Q: Which surface of the target, bacterial isopentenyl-diphosphate Delta-isomerase, does this 65-residue minibinder cover?

Target: MKNTEEYLILVDEQDREVGTSEKQAAHEKALLHRAFSVFIMKGDEVLLQQRQSSKYHCGGLWTNTCCGHPRPNEETKAAAERRLHEELGFAQPLKDVGSFTYRAEFDNGLTEYEFDHVFFAEYDDQTISPNPDEVSAIEWLSVEKLKQRLKKAPEQFTPWLGLALSVLLKARGQK

Starting binder: GMSEKEEMIKSIEDGINSDNPYAALFEVFLYLVIRDIKFTGYEYKGNKEAYKKFLKTVIELIKKQ

Structure prediction before any mutation:
Amino acid sequence: MKNTEEYLILVDEQDREVGTSEKQAAHEKALLHRAFSVFIMKGDEVLLQQRQSSKYHCGGLWTNTCCGHPRPNEETKAAAERRLHEELGFAQPLKDVGSFTYRAEFDNGLTEYEFDHVFFAEYDDQTISPNPDEVSAIEWLSVEKLKQRLKKAPEQFTPWLGLALSVLLKARGQK
Amino acid sequence: GMSEKEEMIKSIEDGINSDNPYAALFEVFLYLVIRDIKFTGYEYKGNKEAYKKFLKTVIELIKKQ
């Protein structure tokens, strides 16, 4: 169901809920809010998506499998599974592997300020059916090649991807 | 030989002096995250000077470890 307004869960630096806010207002006022980042992996390869150019933030940039925000009263894991299905046409149980806080200011006057939960699952071979309203392309890419692209062309990626990937790699015991 | 700390500081300094300081960003995040060094992630797309300032701040943070 499409909403003309989307609400976010506002949190403190310990991820304790302190209120809610409309999405646009939270980004205009730089309010700290709950978010998630999903990584679906097949062996050493990460499923990346390219965000549709019309997306609210970072349109046209490459990022992890999917990202989003829980709605008020929605568990973060459930929100991550819901958005995975909505953006890519499949869902599977996800594991919370850590979190990070980040802040990024954009030229359009918006600020992302998020407490971001990182989720992981090993791909279970379901059909991937990207939603063309949200996702313009997908790509499987090894972690090693993704590191190289982040070095060579960091401007092609969302600002949170490197930090989210770092949390994933720490959880997997990787350098 | 140089320690991992000294190597990271040198890599950041090389990034600050390069044509694309954003290229060092992932390695910086990974270094800090793996070592549980507390920071708020920070990025100003399109503002190289603010980014170099952030990287200089990270150098000082690492030196204090």

A: The binder's second helix lies across a helical patch where the target's L150, L163, L165 and L169 sit among K147, K151 and K170. The binder loop that follows runs along the target strand around R103. All structures and binding effects here are computed, not measured.

Q: Taking each replacement as a change to the binder's running best, what is your verdict on D36Q?

A: Unfavourable; predicted binding goes down. In the binder's loop, D36 forms a salt bridge with the target's K170, which neutral glutamine only grazes. The pose shifts, and binder G41 loses its backbone hydrogen bonds to the target strand. The charge may help hold the binder in register.

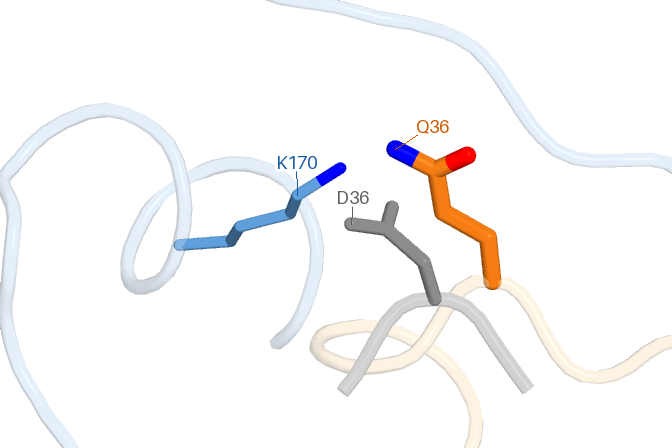
D36Q beside the target's K170, with the old side chain gray, the new one orange and the target blue. These views use one predicted model apiece and draw its polar contacts as dashes; the text counts only contacts that most of the models share.

Q: Would swapping the running best for the A23I candidate improve binding?

A: No, it is a large predicted setback. A23, on the second helix, only brushes the target's K151 and P154. With isoleucine the binder cannot be placed reliably, so no new contacts explain the loss.

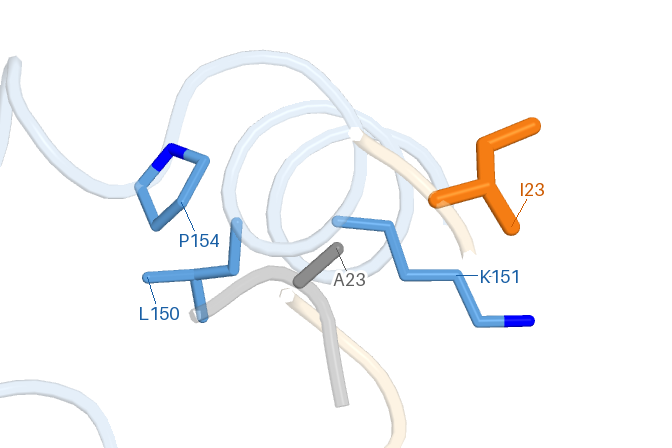
A23I laid onto the earlier pose, with target residues L150, K151 and P154.

Q: Can you tell me whether F26L+Y42W+E43Q+K45E damages the interface?

A: Yes, predicted binding suffers badly, and no dependable pose emerges. Binder F26 normally nestles against the target's K147, L150, G162 and L165, while E43 pairs its backbone with target R103. Leucine may underfill the ring's place, but its effect cannot be separated from the loop replacements.

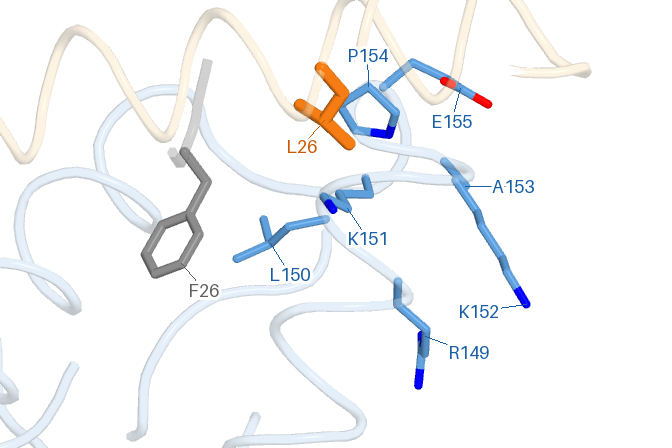
F26L laid onto the earlier pose, with target residues R149 through E155.

Q: Does V33L+D36Q+E43D+K45F favour or disfavour binding?

A: It strongly disfavours modelled binding, leaving the binder's position uncertain. It enlarges V33, which rests on the target's S166, V167 and K170, and removes the charge paired with K170. D36Q is already harmful alone; the share of the others is unclear.

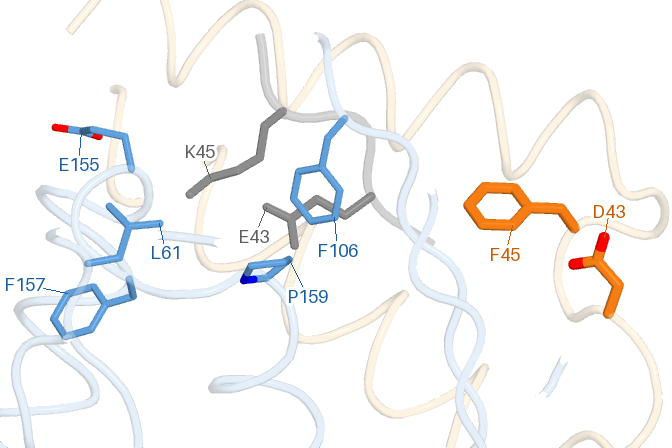
E43D+K45F laid onto the earlier pose, near the target's L61, F106, F157 and P159.

Q: Predict the direction in which V33F shifts affinity.

A: Downward; affinity is expected to drop. The ring keeps valine's contacts with the target's S166 and V167 and reaches F100 and L163, but binder G41 loses its backbone bonds to target T101 and R103. Extra bulk on the helix seems to come at the loop's expense.

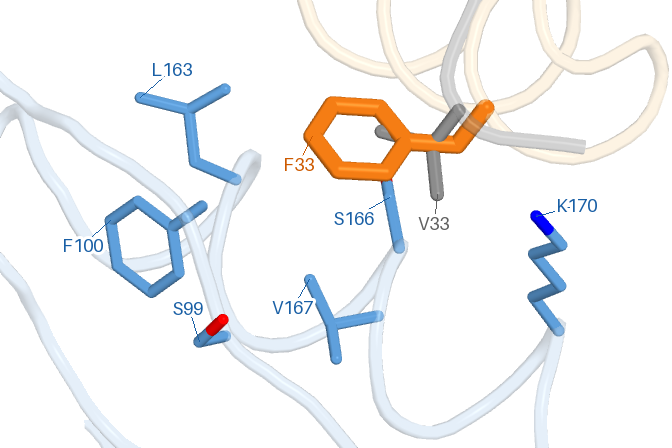
V33F among target residues F100, L163, S166, V167 and K170.

Q: What verdict would you give E27Q?

A: Very unfavourable; computed binding falls sharply, with no reliable placement. E27, on the second helix, lies against the target's K151 and forms a salt bridge with it. Glutamine is nearly the same size, which points to the lost charge as the cause.

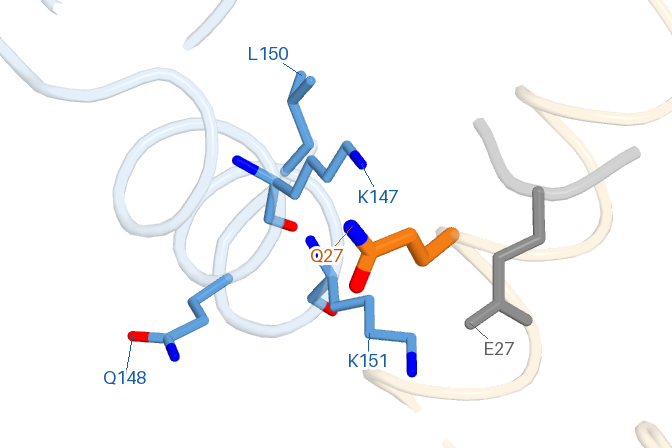
E27Q laid onto the earlier pose, with the target's K147, Q148, L150 and K151.

Q: Would A23R improve on the running best?

A: No, the prediction is a severe setback, without a settled pose. Arginine puts a long, positive side chain where alanine just reaches the target's K151. Repulsion is plausible, though uncharged isoleucine also does badly on its own.

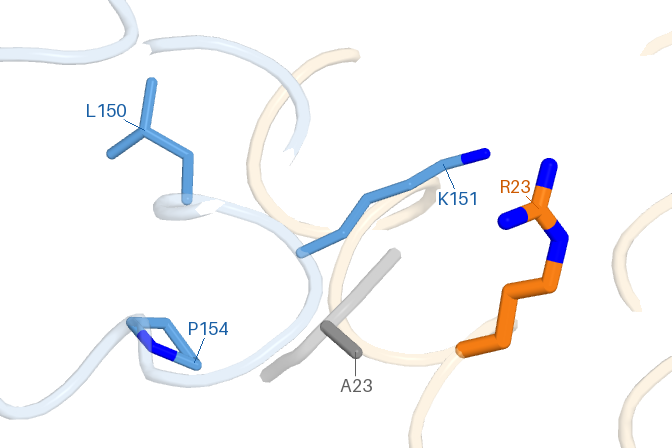
A23R laid onto the earlier pose, beside the target's L150, K151 and P154.

Q: Does A23I+F26E+L30K+E43A damage the interface?

A: Yes, binding is predicted to suffer. Binder E26 largely abandons the patch that phenylalanine covers. K30 gives up leucine's contacts with the target's S166 and L169, meeting K175 and approaching the like-charged K147. Binder A43, however, bonds to the backbone of target R103 and E105, and I23 rests on target K151, so isoleucine can fit there in some settings.

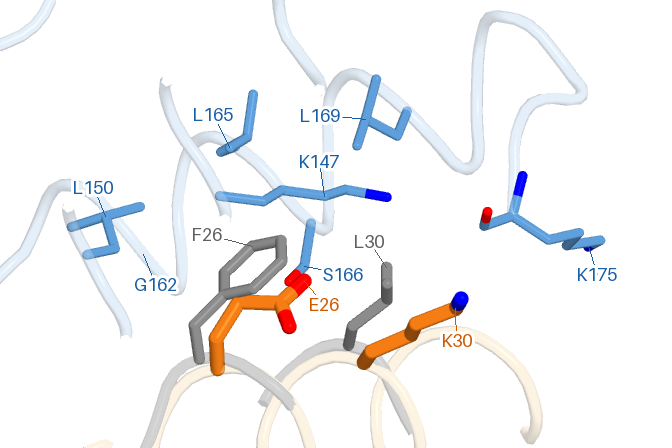
F26E+L30K with target residues including K147, L150, L165, L169 and K175.

Q: Comment on whether E27Y favours or disfavours binding.

A: It heavily disfavours predicted binding, and no trustworthy pose results. Tyrosine offers more surface but cannot form glutamate's salt bridge to the target's K151. As with E27Q, the charge appears to matter.

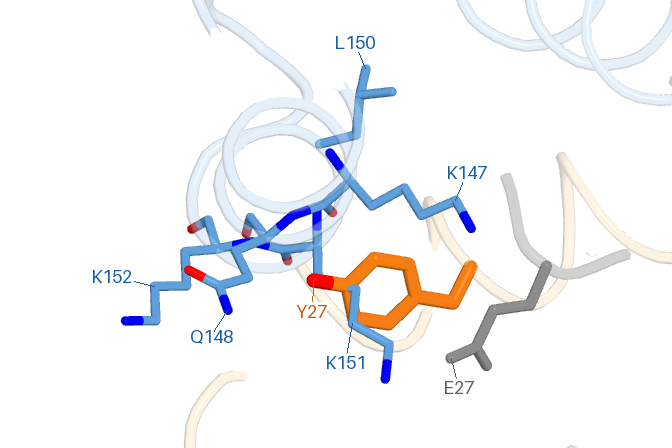
E27Y laid onto the earlier pose, near the target's K147, K151 and K152.

Q: Which way does Y22W+F26N+E27I+E43D shift affinity?

A: Steeply downward in the prediction, with the binding geometry unresolved. The candidate alters the helix residues facing the target's P154, L150 and K151, and shortens an acidic loop residue. Losing the F26 ring and the E27 charge could both contribute.

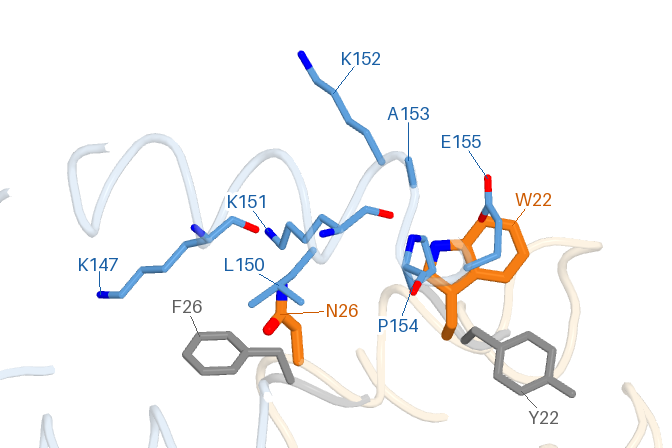
F26N+Y22W laid onto the earlier pose, with the target's K147, L150, K151 and P154.

Q: What is your verdict on S3T+V33I+G41A+Y44E?

A: Neutral; predicted binding is about flat, so the starting design remains the running best. Binder position 3 has no lasting target contact, and I33 keeps valine's partners. A41 retains the backbone bond to target R103 but not T101. E44 sits near the target's like-charged E105, a cost perhaps offset by a new hydrogen bond from binder Y42 to that residue.

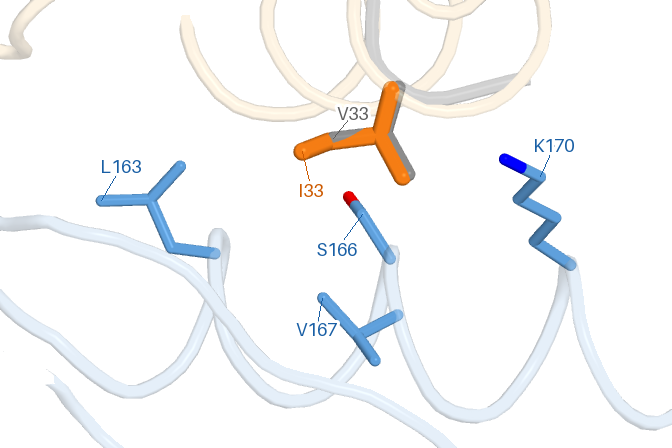
V33I with the target's L163, S166, V167 and K170.

Q: Would switching to Y22V be an improvement?

A: No, it is a major computed setback that leaves the pose in doubt. Binder Y22 leans on the target's P154, and aromatic rings often pair well with proline. Valine may be too short to reach, and it is less suited to a helix.

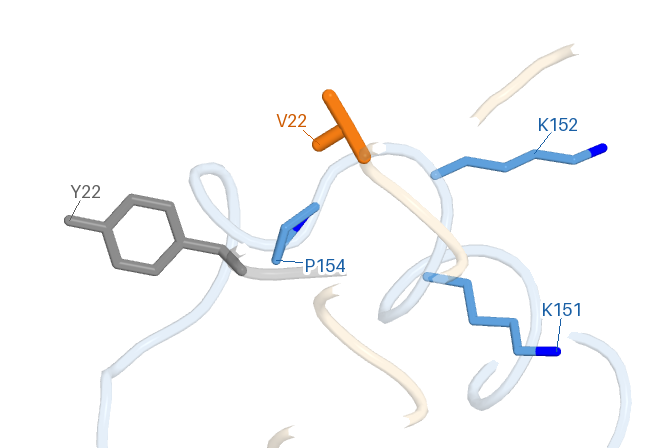
Y22V laid onto the earlier pose, beside the target's K151, K152 and P154.

Q: Can you tell whether E4K+F26A+E27H+V33I harms the interface?

A: Yes, modelled binding suffers greatly, and the binder finds no convincing position. E4, on the first helix, makes no steady contact, and V33I is tolerated in an earlier combination. Suspicion therefore falls on removing the ring beside target L150 and the acid paired with target K151.

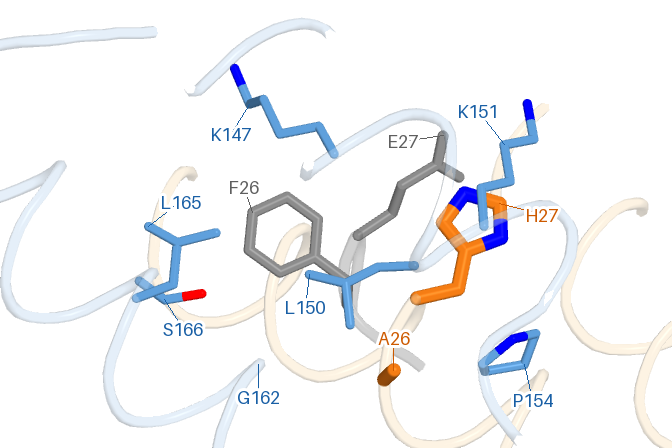
F26A+E27H with the target's K147, L150, K151, G162 and L165.

Q: Does F29Q favour or disfavour binding?

A: It favours predicted binding and becomes the running best. F29, on the second helix, rests on the target's L163. Glutamine keeps that contact, reaches G162 and hydrogen bonds to the L163 backbone, suggesting that this spot suits a polar tip. The binder's loop adjusts too: Y42 gains a backbone bond to target R103 and Y44 meets target F106 and P159, while contacts with target T101 are lost.

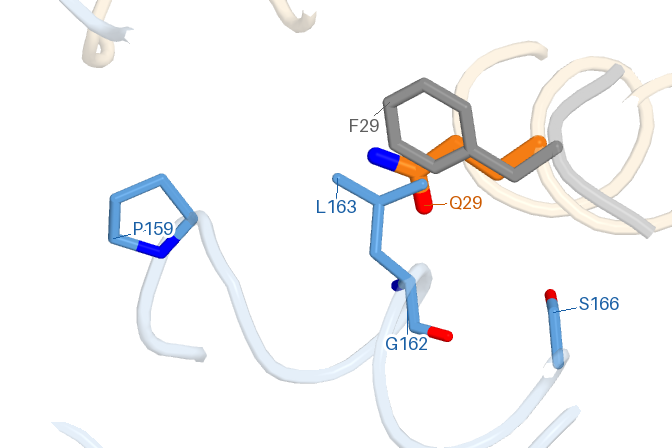
F29Q with the target's P159, G162, L163 and S166.

Q: With F29Q carried forward, predict how Y22R+F39M+Y42D+E43A shifts affinity.

A: Upward; affinity is expected to rise, and this candidate becomes the running best. R22 still lies against the target's P154 and adds hydrogen bonds to the backbone of P154 and F157, as arginine readily does with carbonyls. D42 trades a backbone bond for a salt bridge with target R103, although it lies near the acidic E105. A43 removes glutamate's like-charge contact with E105, touches target Y102 and bonds to the R103 backbone. M39 loses phenylalanine's contact with target L163. No single replacement can take the credit.

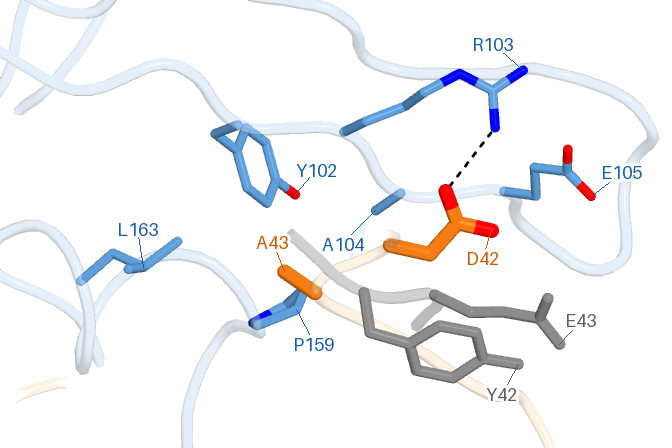
Y42D+E43A with the target's Y102, R103, A104 and E105.

Q: On that new background, what verdict would you give G41A?

A: Strongly unfavourable; predicted binding plunges and no reliable pose remains. Binder G41 now only skims the target's R103, so contacts do not explain it. Since alanine is tolerated in an earlier combination, the revised loop may depend more on glycine's backbone freedom.

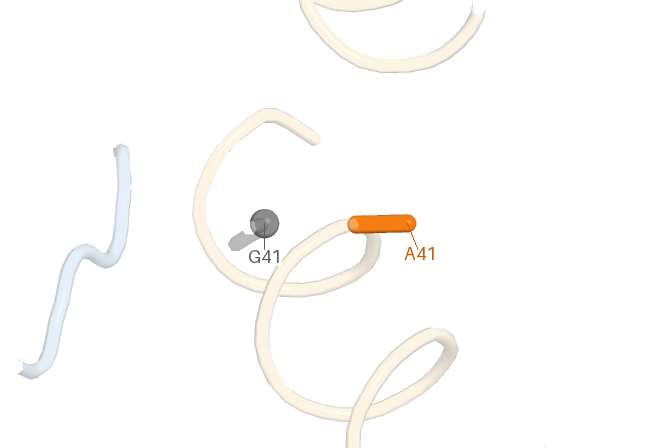
G41A laid onto the earlier design's pose.

Q: Would swapping the running best for R22P+F26Y+L30H+D36S improve binding?

A: No, it is a large predicted setback. P22 loses arginine's hydrogen bonds to the target backbone, H30 keeps target S166 but loses L169, and S36 has only a hydrogen bond to target K170 in place of the salt bridge. Y26 exchanges target L165 for K151. Several anchors seem to weaken together.

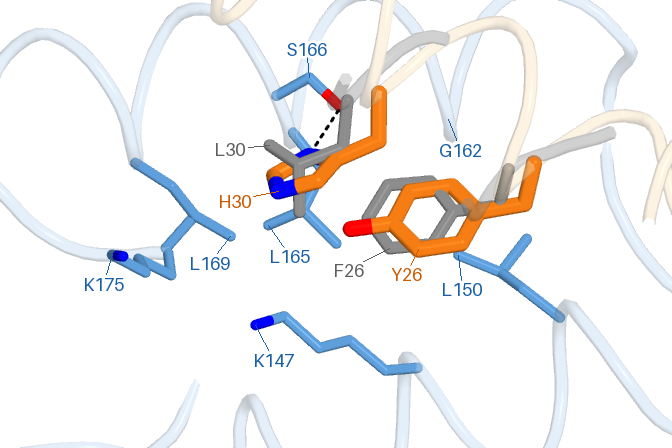
F26Y+L30H with the target's K147, L150, L165, S166 and L169.

Q: Which design is best overall?

A: The one carrying Y22R+F29Q+F39M+Y42D+E43A, which is predicted to bind far better than the start and has a confidently modelled interface.

Final binder: GMSEKEEMIKSIEDGINSDNPRAALFEVQLYLVIRDIKMTGDAYKGNKEAYKKFLKTVIELIKKQ

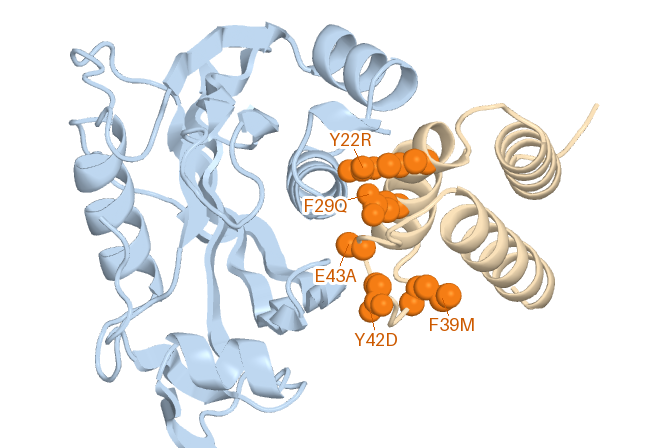
The final complex, with the target pale blue, the binder pale orange and the side chains that differ from the start as orange spheres.

Q: What does this target want from a binder?

A: The predictions favour a helix with nonpolar F26, L30 and V33 against the target's helical patch, supported by side chains that hydrogen bond to its backbone: Q29, which helps alone, and R22, which succeeds as part of a group. In the binder's loop, they favour acidic D36 facing target K170 and, within that same group, D42 facing target R103 and a small A43 along the strand.

They argue against stripping the ring from binder position 26, putting one at 33, or placing valine at 22. Binder A23 is best left alone, as is G41 in the final loop. Neutralising D36 or E27 is also disfavoured, although the E27 salt bridge is not among the final design's predicted contacts.